# Substitutions in an antibody Fv directed at the LuxQ response regulatory domain

The target is the response regulatory domain of LuxQ, the autoinducer 2 sensor kinase/phosphatase of *Vibrio parahaemolyticus* serotype O3:K6. The site is a mainly helical surface, bordered by a strand and loops, where acidic residues lie among lysines, histidines and hydrophobic side chains.

Target sequence: KVLLVEDNHTNAFILKAFCTKYKMQVDWAKDGLEAMEFLKDHSYDLILMDNQLPHLGGIETTKEIRQNLKLGTPIYACTADTAQETSDAFMEAGANYVLLKPIKENALHEAFVDFK

Starting antibody Fv: VH: EVQLQESGPSLVKPSQTLSLTCSVTGDLIAVGYWSWIRKFPGNKLEYMGYIYVKGKTEYHPSLKSRISITRDTSKNQYYLQLNSVTTEDTATYYCARGSLEYWGQGTSVTVSS VL: DIVLTQSPATLSVTPGDSVSLSCRASQSVYEDLHWYQQKSHESPRLLIKYASQLLSGIPSRFSGSGSGTDFTLSINSVETEDFGMYFCQQSEEFPYTFGGGTKLEIK

Computed backbone of the complex, before any changes:
């Protein structure tokens, strides 16, 4: 079961379709606040975390998940930003992996294989 | 189980400040977002605003000059202050967790001389 | 602000009837539309989240459908405990807004 955190409806639809193709159940949160609400009430095997989110950005949401919810659920950050600083910030916040956008199906598949 | 309970005065005079407390058990208010909603006579509901991470807030634009939502995470409580009330602020006030699955029982507030 | 228009304002029905309540948004809210029931002297009760997701503990005679601007709450074979007010609410864009409500009453 996957929690997809993505504010763009088109991107979320595409990523949801990829996840469904691999028989993953997907819940979609449109920002970090919704993500935190889902995580209070549900358990997930993987979190796909977009970088730029309204209200609570992806890096800050990652910190909240680790520090306040104290969850160890794998977090794969998804960002269009190629800067090393962004990747480092996600990893420092507690993410497990960083995927560069646009996320291609084969990259997502390889990430799911490594997830196990 | 998550429970929310409003408390505060049931009668407030015009021009005064309405102050309400929401006490939360079964969840931590430091996490997520926490709302105030009111229901006017005539069954009209208004989402007043919410408070979230680090005390950040979002307020309904029509209330922005008069509303303050604050919290005390050590008491697991958050608060509504509405300044300069008029009779048009007479309503039942609810606190609710952000997803609005969990609501308090509501508290009836009348603004009258 | 996104305006939610609920129709009809009042539905008078006999227990056992099936009904549909409409909620229309002034602009797309995608699937970020939720349905609540409120009985006299009670807090609102969330029935359906995200247009079609029935909450645990809500009878299966309730269902929701729609996306974008047009949404429907359906009650299959209304029971006496179903009478009361029904509100839709959008969470796509702040300020979040509620519809004006539909009163479901006994004929």
């Amino acid at each position: 079961k996957v929690l997809l955190v993505e504010d763009n409806h088109t991107n979320a639809f595409i990523l949801k379709a990829f996840c469904t193709k691999y028989k993953m159940q997907v819940d979609w949160a449109k920002d970090g606040l919704e993500a935190m609400e889902f995580l209070k009430d549900h358990s997930y095997d993987l979190i796909l975390m977009d970088n730029q989110l309204p209200h609570l950005g992806g890096i800050e949401t990652t910190k909240e998940i680790r520090q306040n919810l104290k969850l160890g659920t794998p977090i794969y950050a998804c960002t269009a930003d190629t800067a090393q600083e962004t990747s480092d910030a996600f990893m420092e916040a507690g993410a497990n992996y960083v995927l560069l956008k646009p996320i291609k199906e084969n990259a997502l598949h390889e990430a799911f294989v490594d997830f196990k | 189980e998550v429970q929310l309970q409003e408390s505060g005065p049931s009668l407030v005079k015009p021009s005064q400040t309405l102050s309400l407390t929401c006490s939360v058990t079964g969840d931590l208010i430091a996490v997520g977002y926490w709302s105030w909603i009111r229901k006017f006579p005539g069954n009209k509901l208004e989402y007043m605003g919410y408070i979230y991470v680090k005390g950040k807030t979002e307020y309904h634009p029509s209330l922005k000059s008069r509303i303050s939502i604050t919290r005390d995470t050590s008491k697991n409580q958050y608060y509504l202050q509405l300044n300069s009330v008029t009779t048009e602020d007479t309503a039942t006030y609810y606190c609710a967790r952000g997803s609005l699955e969990y609501w308090g029982q509501g508290t009836s507030v009348t603004v009258s001389s | 602000d996104i305006v939610l228009t609920q129709s009809p304002a009042t539905l008078s029905v006999t227990p056992g009837d099936s009904v549909s309540l409409s909620c229309r948004a002034s602009q797309s809210v995608y699937e970020d539309l939720h349905w609540y029931q409120q009985k006299s002297h009670e807090s609102p009760r969330l029935l359906i989240k995200y247009a079609s997701q029935l909450l645990s503990g809500i009878p299966s005679r309730f269902s929701g459908s729609g996306s974008g601007t047009d949404f429907t709450l359906s009650i299959n074979s209304v029971e006496t405990e179903d009478f009361g007010m029904y509100f839709c609410q959008q969470s796509e864009e702040f300020p979040y807004t509620f519809g004006g409500g539909t009163k479901l009453e006994i004929k």

All structures and binding outcomes described here are computational predictions, and none is an experimental measurement. Residues are numbered sequentially along each chain; those of the binder are marked heavy-chain or light-chain.

## Round 1: light-chain Y30N

Light-chain Y30N, in CDR-L1, is predicted to strongly disfavor binding relative to the starting design. The tyrosine rests against target H9, and with asparagine the Fv can no longer be placed reliably on the target. A short amide probably cannot replace the broad surface that the ring offers the histidine. The substitution is discarded.

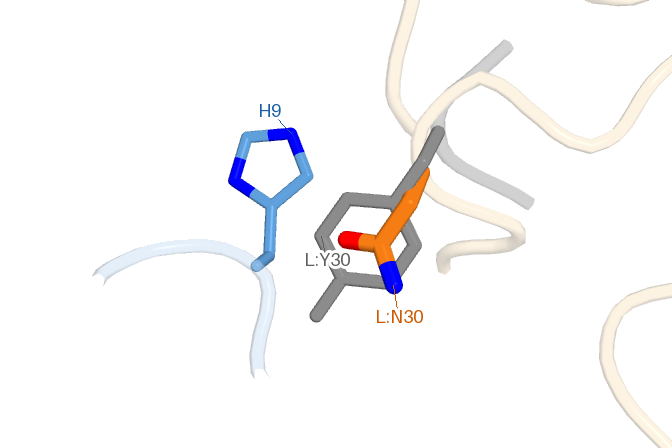
Light-chain Y30N beside target H9, with the old side chain in gray, the new one in orange and the target residue in blue. Throughout, dashed lines are the polar contacts of just the one model drawn; the text goes by what most predictions agree on, which may be fewer bonds.

## Round 2: heavy-chain G98L + light-chain E92Q

Predicted binding with heavy-chain G98L + light-chain E92Q worsens sharply. Beforehand, the CDR-H3 glycine grazes target E37 and the CDR-L3 glutamate hydrogen-bonds to target H9; afterwards, no dependable complex emerges. Leucine may crowd the interface, but its effect cannot be separated from the loss of the glutamate's charge. Neither is kept.

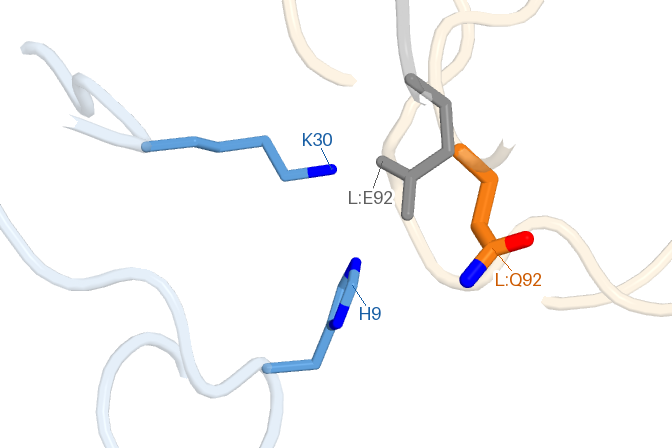
Light-chain E92Q with target H9 and K30.

## Round 3: heavy-chain Y50F

Heavy-chain Y50F is expected to make the Fv bind better, and it is carried forward. The CDR-H2 tyrosine lies against target L33 and hydrogen-bonds to target H55, whereas phenylalanine packs against both. Hydrogen bonds also appear from heavy-chain Y52 to the target H55 backbone and from heavy-chain S99 to target E37. Removing the hydroxyl may let the ring and nearby loops settle more comfortably.

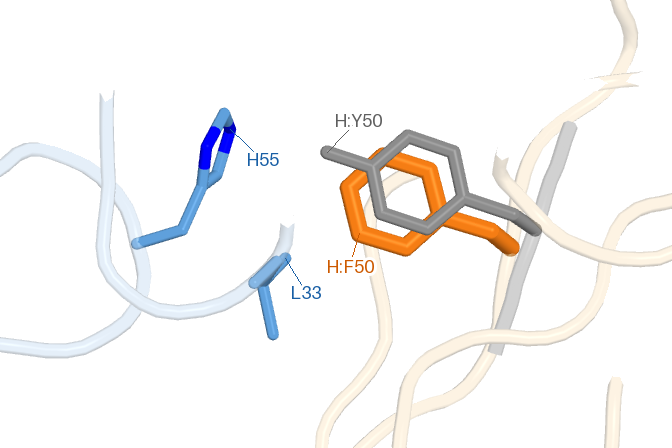
Heavy-chain Y50F with target L33 and H55.

## Round 4: heavy-chain G32N

Relative to the best design so far, heavy-chain G32N greatly reduces modelled binding. This CDR-H1 glycine only brushes target E37 and K40, yet the asparagine variant has no well-defined binding mode. The position may lack room for a side chain or require a backbone shape that favors glycine, which is retained.

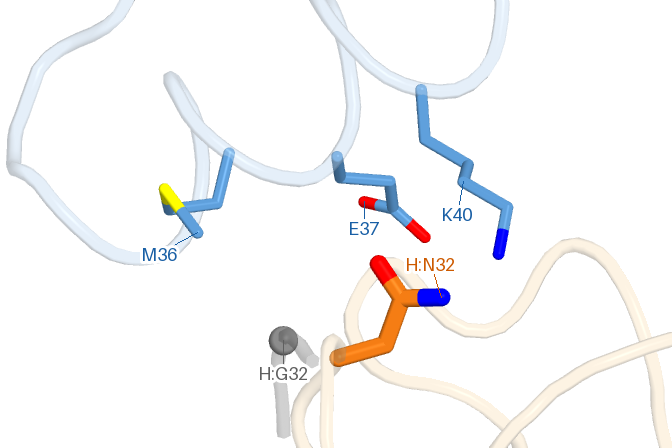
Heavy-chain G32N with target M36, E37 and K40.

## Round 5: heavy-chain D27L + light-chain Y96P

Predicted affinity for heavy-chain D27L + light-chain Y96P falls steeply. The CDR-H1 aspartate forms a salt bridge with target K40, and the CDR-L3 tyrosine lightly contacts target H55. The variant yields no trustworthy placement and is dropped. Leucine cannot pair with lysine, and proline may distort its loop, so either could be responsible.

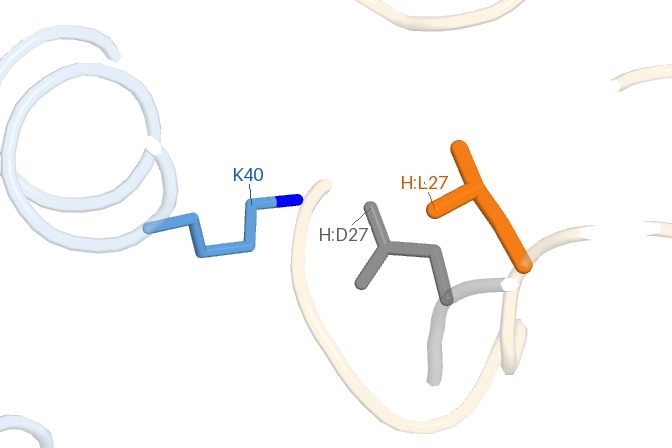
Heavy-chain D27L with target K40.

## Round 6: light-chain Y50N

With light-chain Y50N in place, the modelled Fv plausibly binds about as well as before. The CDR-L2 tyrosine packs against target E34 and hydrogen-bonds to it, while asparagine bonds to target K30 instead. One polar contact appears to compensate for the other, and the design keeps its tyrosine.

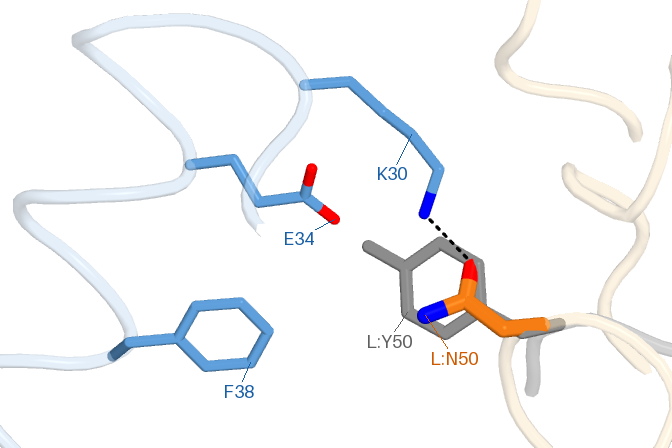
Light-chain Y50N with target K30, E34 and F38.

## Round 7: heavy-chain G98R + light-chain E92M

Heavy-chain G98R + light-chain E92M is computed to weigh heavily against binding. The glycine's slight contact with target E37 and the glutamate's hydrogen bond to target H9 give way to an uncertain complex. Arginine suits the acidic surroundings in charge but may be too bulky, and methionine is a poor hydrogen-bond partner. The pair is rejected with the cause unresolved.

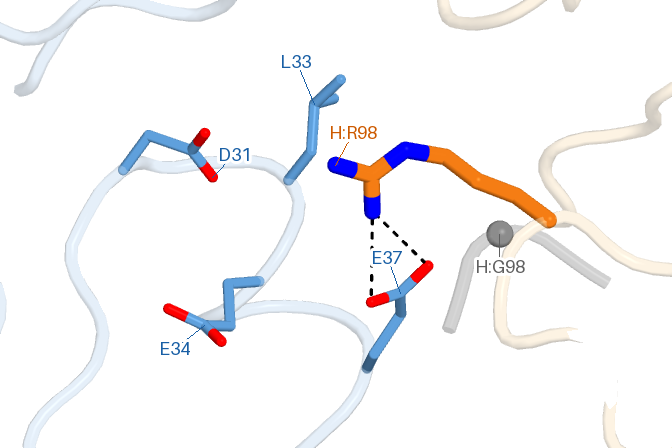
Heavy-chain G98R with target D31, L33, E34 and E37.

## Round 8: heavy-chain R97N

Predicted binding with heavy-chain R97N holds. The CDR-H3 arginine forms salt bridges with target E37 and D41, while asparagine scarcely reaches E37. Heavy-chain S99 also loses its hydrogen bonds to that glutamate. Relief of repulsion between the arginine and target K40 may offset some of these losses, but the contacts do not fully explain the tolerance. Arginine stays.

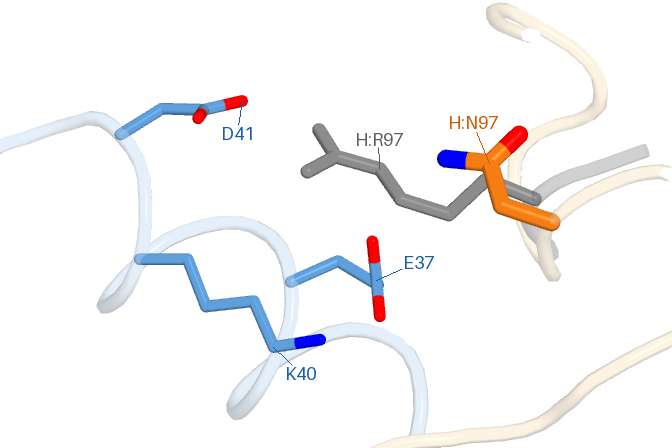
Heavy-chain R97N with target E37, K40 and D41.

## Round 9: heavy-chain Y52V + K56Y

Heavy-chain Y52V + K56Y is expected to make the Fv bind far worse. In CDR-H2, the original tyrosine covers target L33 and H55 and bonds to the H55 backbone, while the lysine pairs with target E60. The variant has no reliable bound arrangement and is set aside. Valine's short, nonpolar side chain, the lost positive charge, or both could account for this.

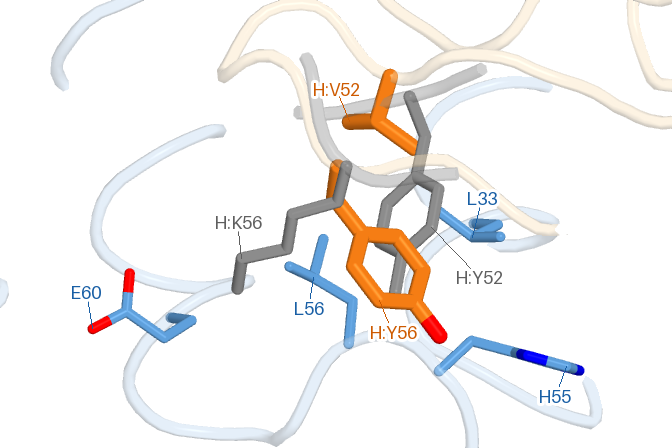
Heavy-chain Y52V + K56Y with target L33, H55, L56 and E60.

## Round 10: heavy-chain G98N

Compared with the best design so far, heavy-chain G98N severely reduces computed binding. Glycine sits just within reach of target E37, and asparagine alone leaves the complex ill-defined. Hydrophobic, charged and neutral polar replacements have now all accompanied large losses, which suggests a constraint of space or backbone geometry. Glycine remains.

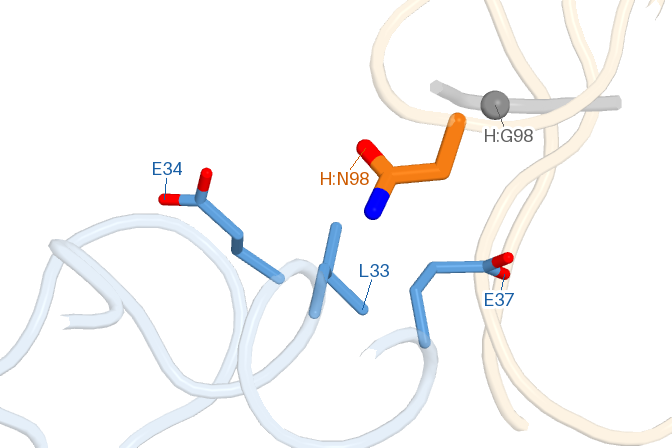
Heavy-chain G98N with target L33, E34 and E37.

## Round 11: heavy-chain V31T + Y52Q

Predicted affinity for heavy-chain V31T + Y52Q stays about the same. In CDR-H1, threonine preserves valine's backbone hydrogen bond to target K40 and its packing against target N68 and L69. It exchanges packing against the lysine for another hydrogen bond and reaches target M36. Glutamine retains the tyrosine's contact with target L33 and its bond to the target H55 backbone, but no longer packs against that histidine.

Nearby, heavy-chain E58 switches from packing to hydrogen bonding with target H55, and the heavy-chain G98 backbone bonds to target E37, while heavy-chain K56 loses its salt bridge to target E60. Gains and losses seem to cancel, and the pair is not adopted.

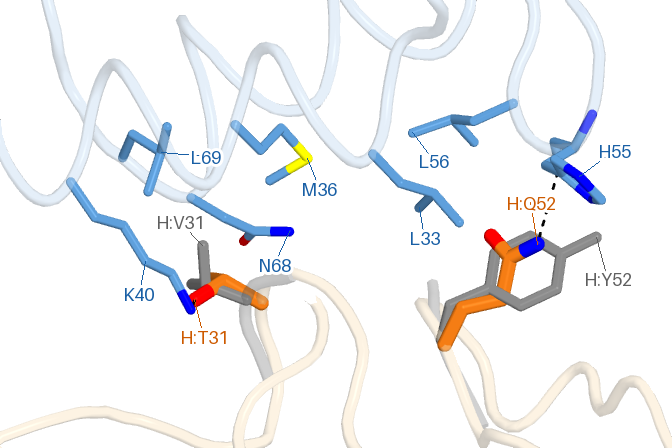
Heavy-chain V31T + Y52Q with target L33, M36, K40, H55, L56, N68 and L69.

## Round 12: heavy-chain Y33R + light-chain Y96K

With heavy-chain Y33R + light-chain Y96K in place, the modelled Fv plausibly binds worse. The CDR-H1 tyrosine lies across target L33 and E37. Arginine keeps the leucine contact and forms a salt bridge with the glutamate, but heavy-chain R97 loses its own bridge there, suggesting competition for one partner. The light-chain lysine gives up a faint contact with target H55 and finds no stable replacement. Either substitution could contribute, and both are dropped.

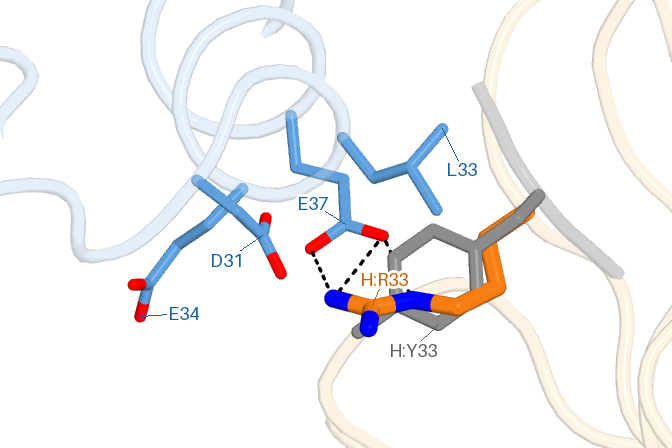
Heavy-chain Y33R with target D31, L33, E34 and E37.

## Round 13: light-chain D32R

Light-chain D32R, in CDR-L1, is predicted to strongly favor binding, and it is carried forward. The aspartate forms a salt bridge with target K30, although in the starting design it also lies near the like charge of target E34. Arginine pairs with that glutamate, hydrogen-bonds to the target W28 backbone, and packs along target W28, K30 and E34. Its length and charge probably allow it to engage strand and helix together.

Elsewhere, light-chain Y96 gains a hydrogen bond to target K30, while heavy-chain R97 and S99 gain packing against target K40 and E37, respectively.

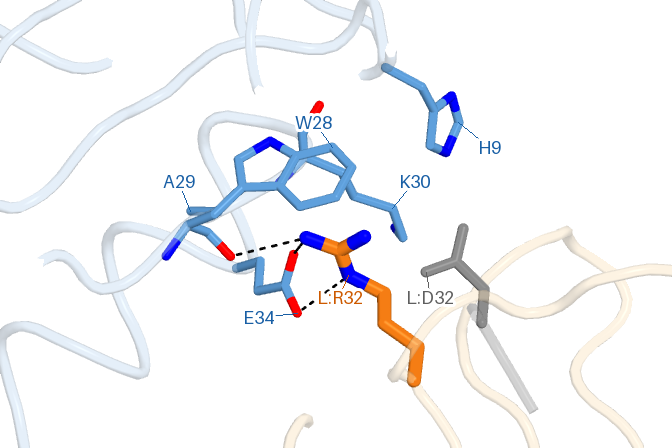
Light-chain D32R with target H9, W28, A29, K30 and E34.

## Round 14: heavy-chain A30G + Y33F

Computed binding with heavy-chain A30G + Y33F holds steady. Glycine, like alanine, only skims target E64 and N68, and phenylalanine reproduces the tyrosine's packing against target L33 and E37. The methyl and hydroxyl groups removed from CDR-H1 therefore appear to contribute little. The best design so far is unchanged.

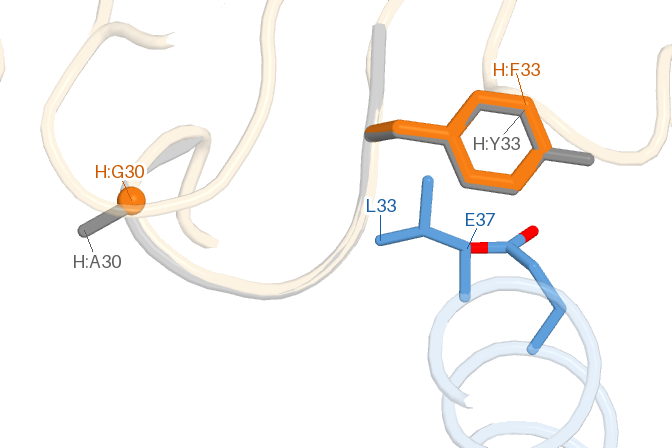
Heavy-chain A30G + Y33F with target L33 and E37.

## Round 15: heavy-chain K56R + E101K

Heavy-chain K56R + E101K is expected to make the Fv bind better, and both substitutions are kept. Arginine maintains the CDR-H2 salt bridge to target E60. In CDR-H3, lysine replaces a like-charge encounter with target D41 by a salt bridge, and heavy-chain R97 gains packing against target E37. The charge reversal is an appealing explanation, but neither substitution is tested alone.

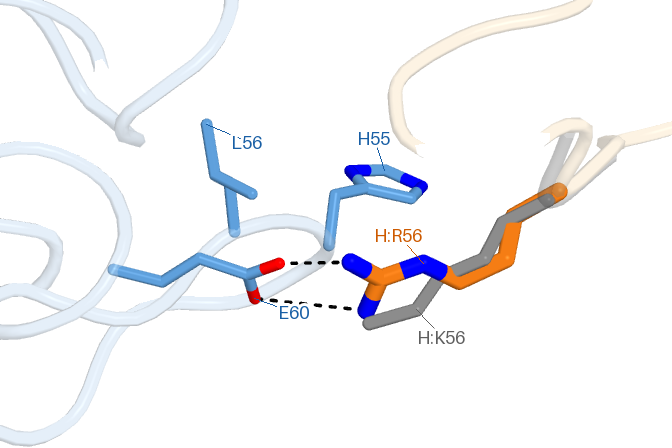
Heavy-chain K56R with target H55, L56 and E60.

## The resulting design and the target's preferences

The best design overall combines heavy-chain Y50F + K56R + E101K with light-chain D32R. Its interface is modelled with confidence, and its predicted binding is far better than that of the starting Fv.

Final sequence: VH: EVQLQESGPSLVKPSQTLSLTCSVTGDLIAVGYWSWIRKFPGNKLEYMGFIYVKGRTEYHPSLKSRISITRDTSKNQYYLQLNSVTTEDTATYYCARGSLKYWGQGTSVTVSS VL: DIVLTQSPATLSVTPGDSVSLSCRASQSVYERLHWYQQKSHESPRLLIKYASQLLSGIPSRFSGSGSGTDFTLSINSVETEDFGMYFCQQSEEFPYTFGGGTKLEIK

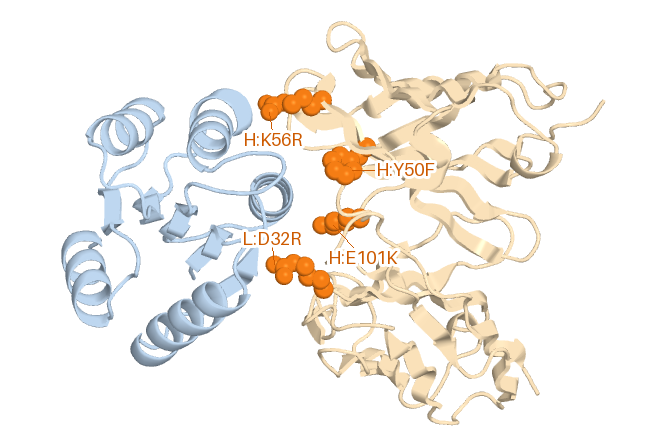
The whole final complex, with the target in pale blue, the binder in pale orange and the side chains that differ from the start as orange spheres.

The predictions favor charges matched to their local partners. The clearest case is arginine at light-chain 32, reaching target E34 and W28. Basic residues at heavy-chain 56 and 101 meet target E60 and D41, while heavy-chain D27 meets target K40, although the evidence for these comes from paired substitutions. Salt bridges alone do not establish importance, since heavy-chain R97 can become asparagine with little predicted effect.

The predictions also favor aromatic packing: phenylalanine at heavy-chain 50 against target L33 and H55, tyrosine or phenylalanine at heavy-chain 33 over target L33 and E37, and tyrosine at light-chain 30 against target H9. Heavy-chain 52 appears to suit a side chain that can both pack and hydrogen-bond, such as tyrosine or glutamine.

The changes most clearly disfavored are replacing heavy-chain G32 or G98, despite their sparse contacts, and trading the light-chain Y30 ring for a small amide. Adding positive charge where a target carboxylate already has a partner may also be best avoided.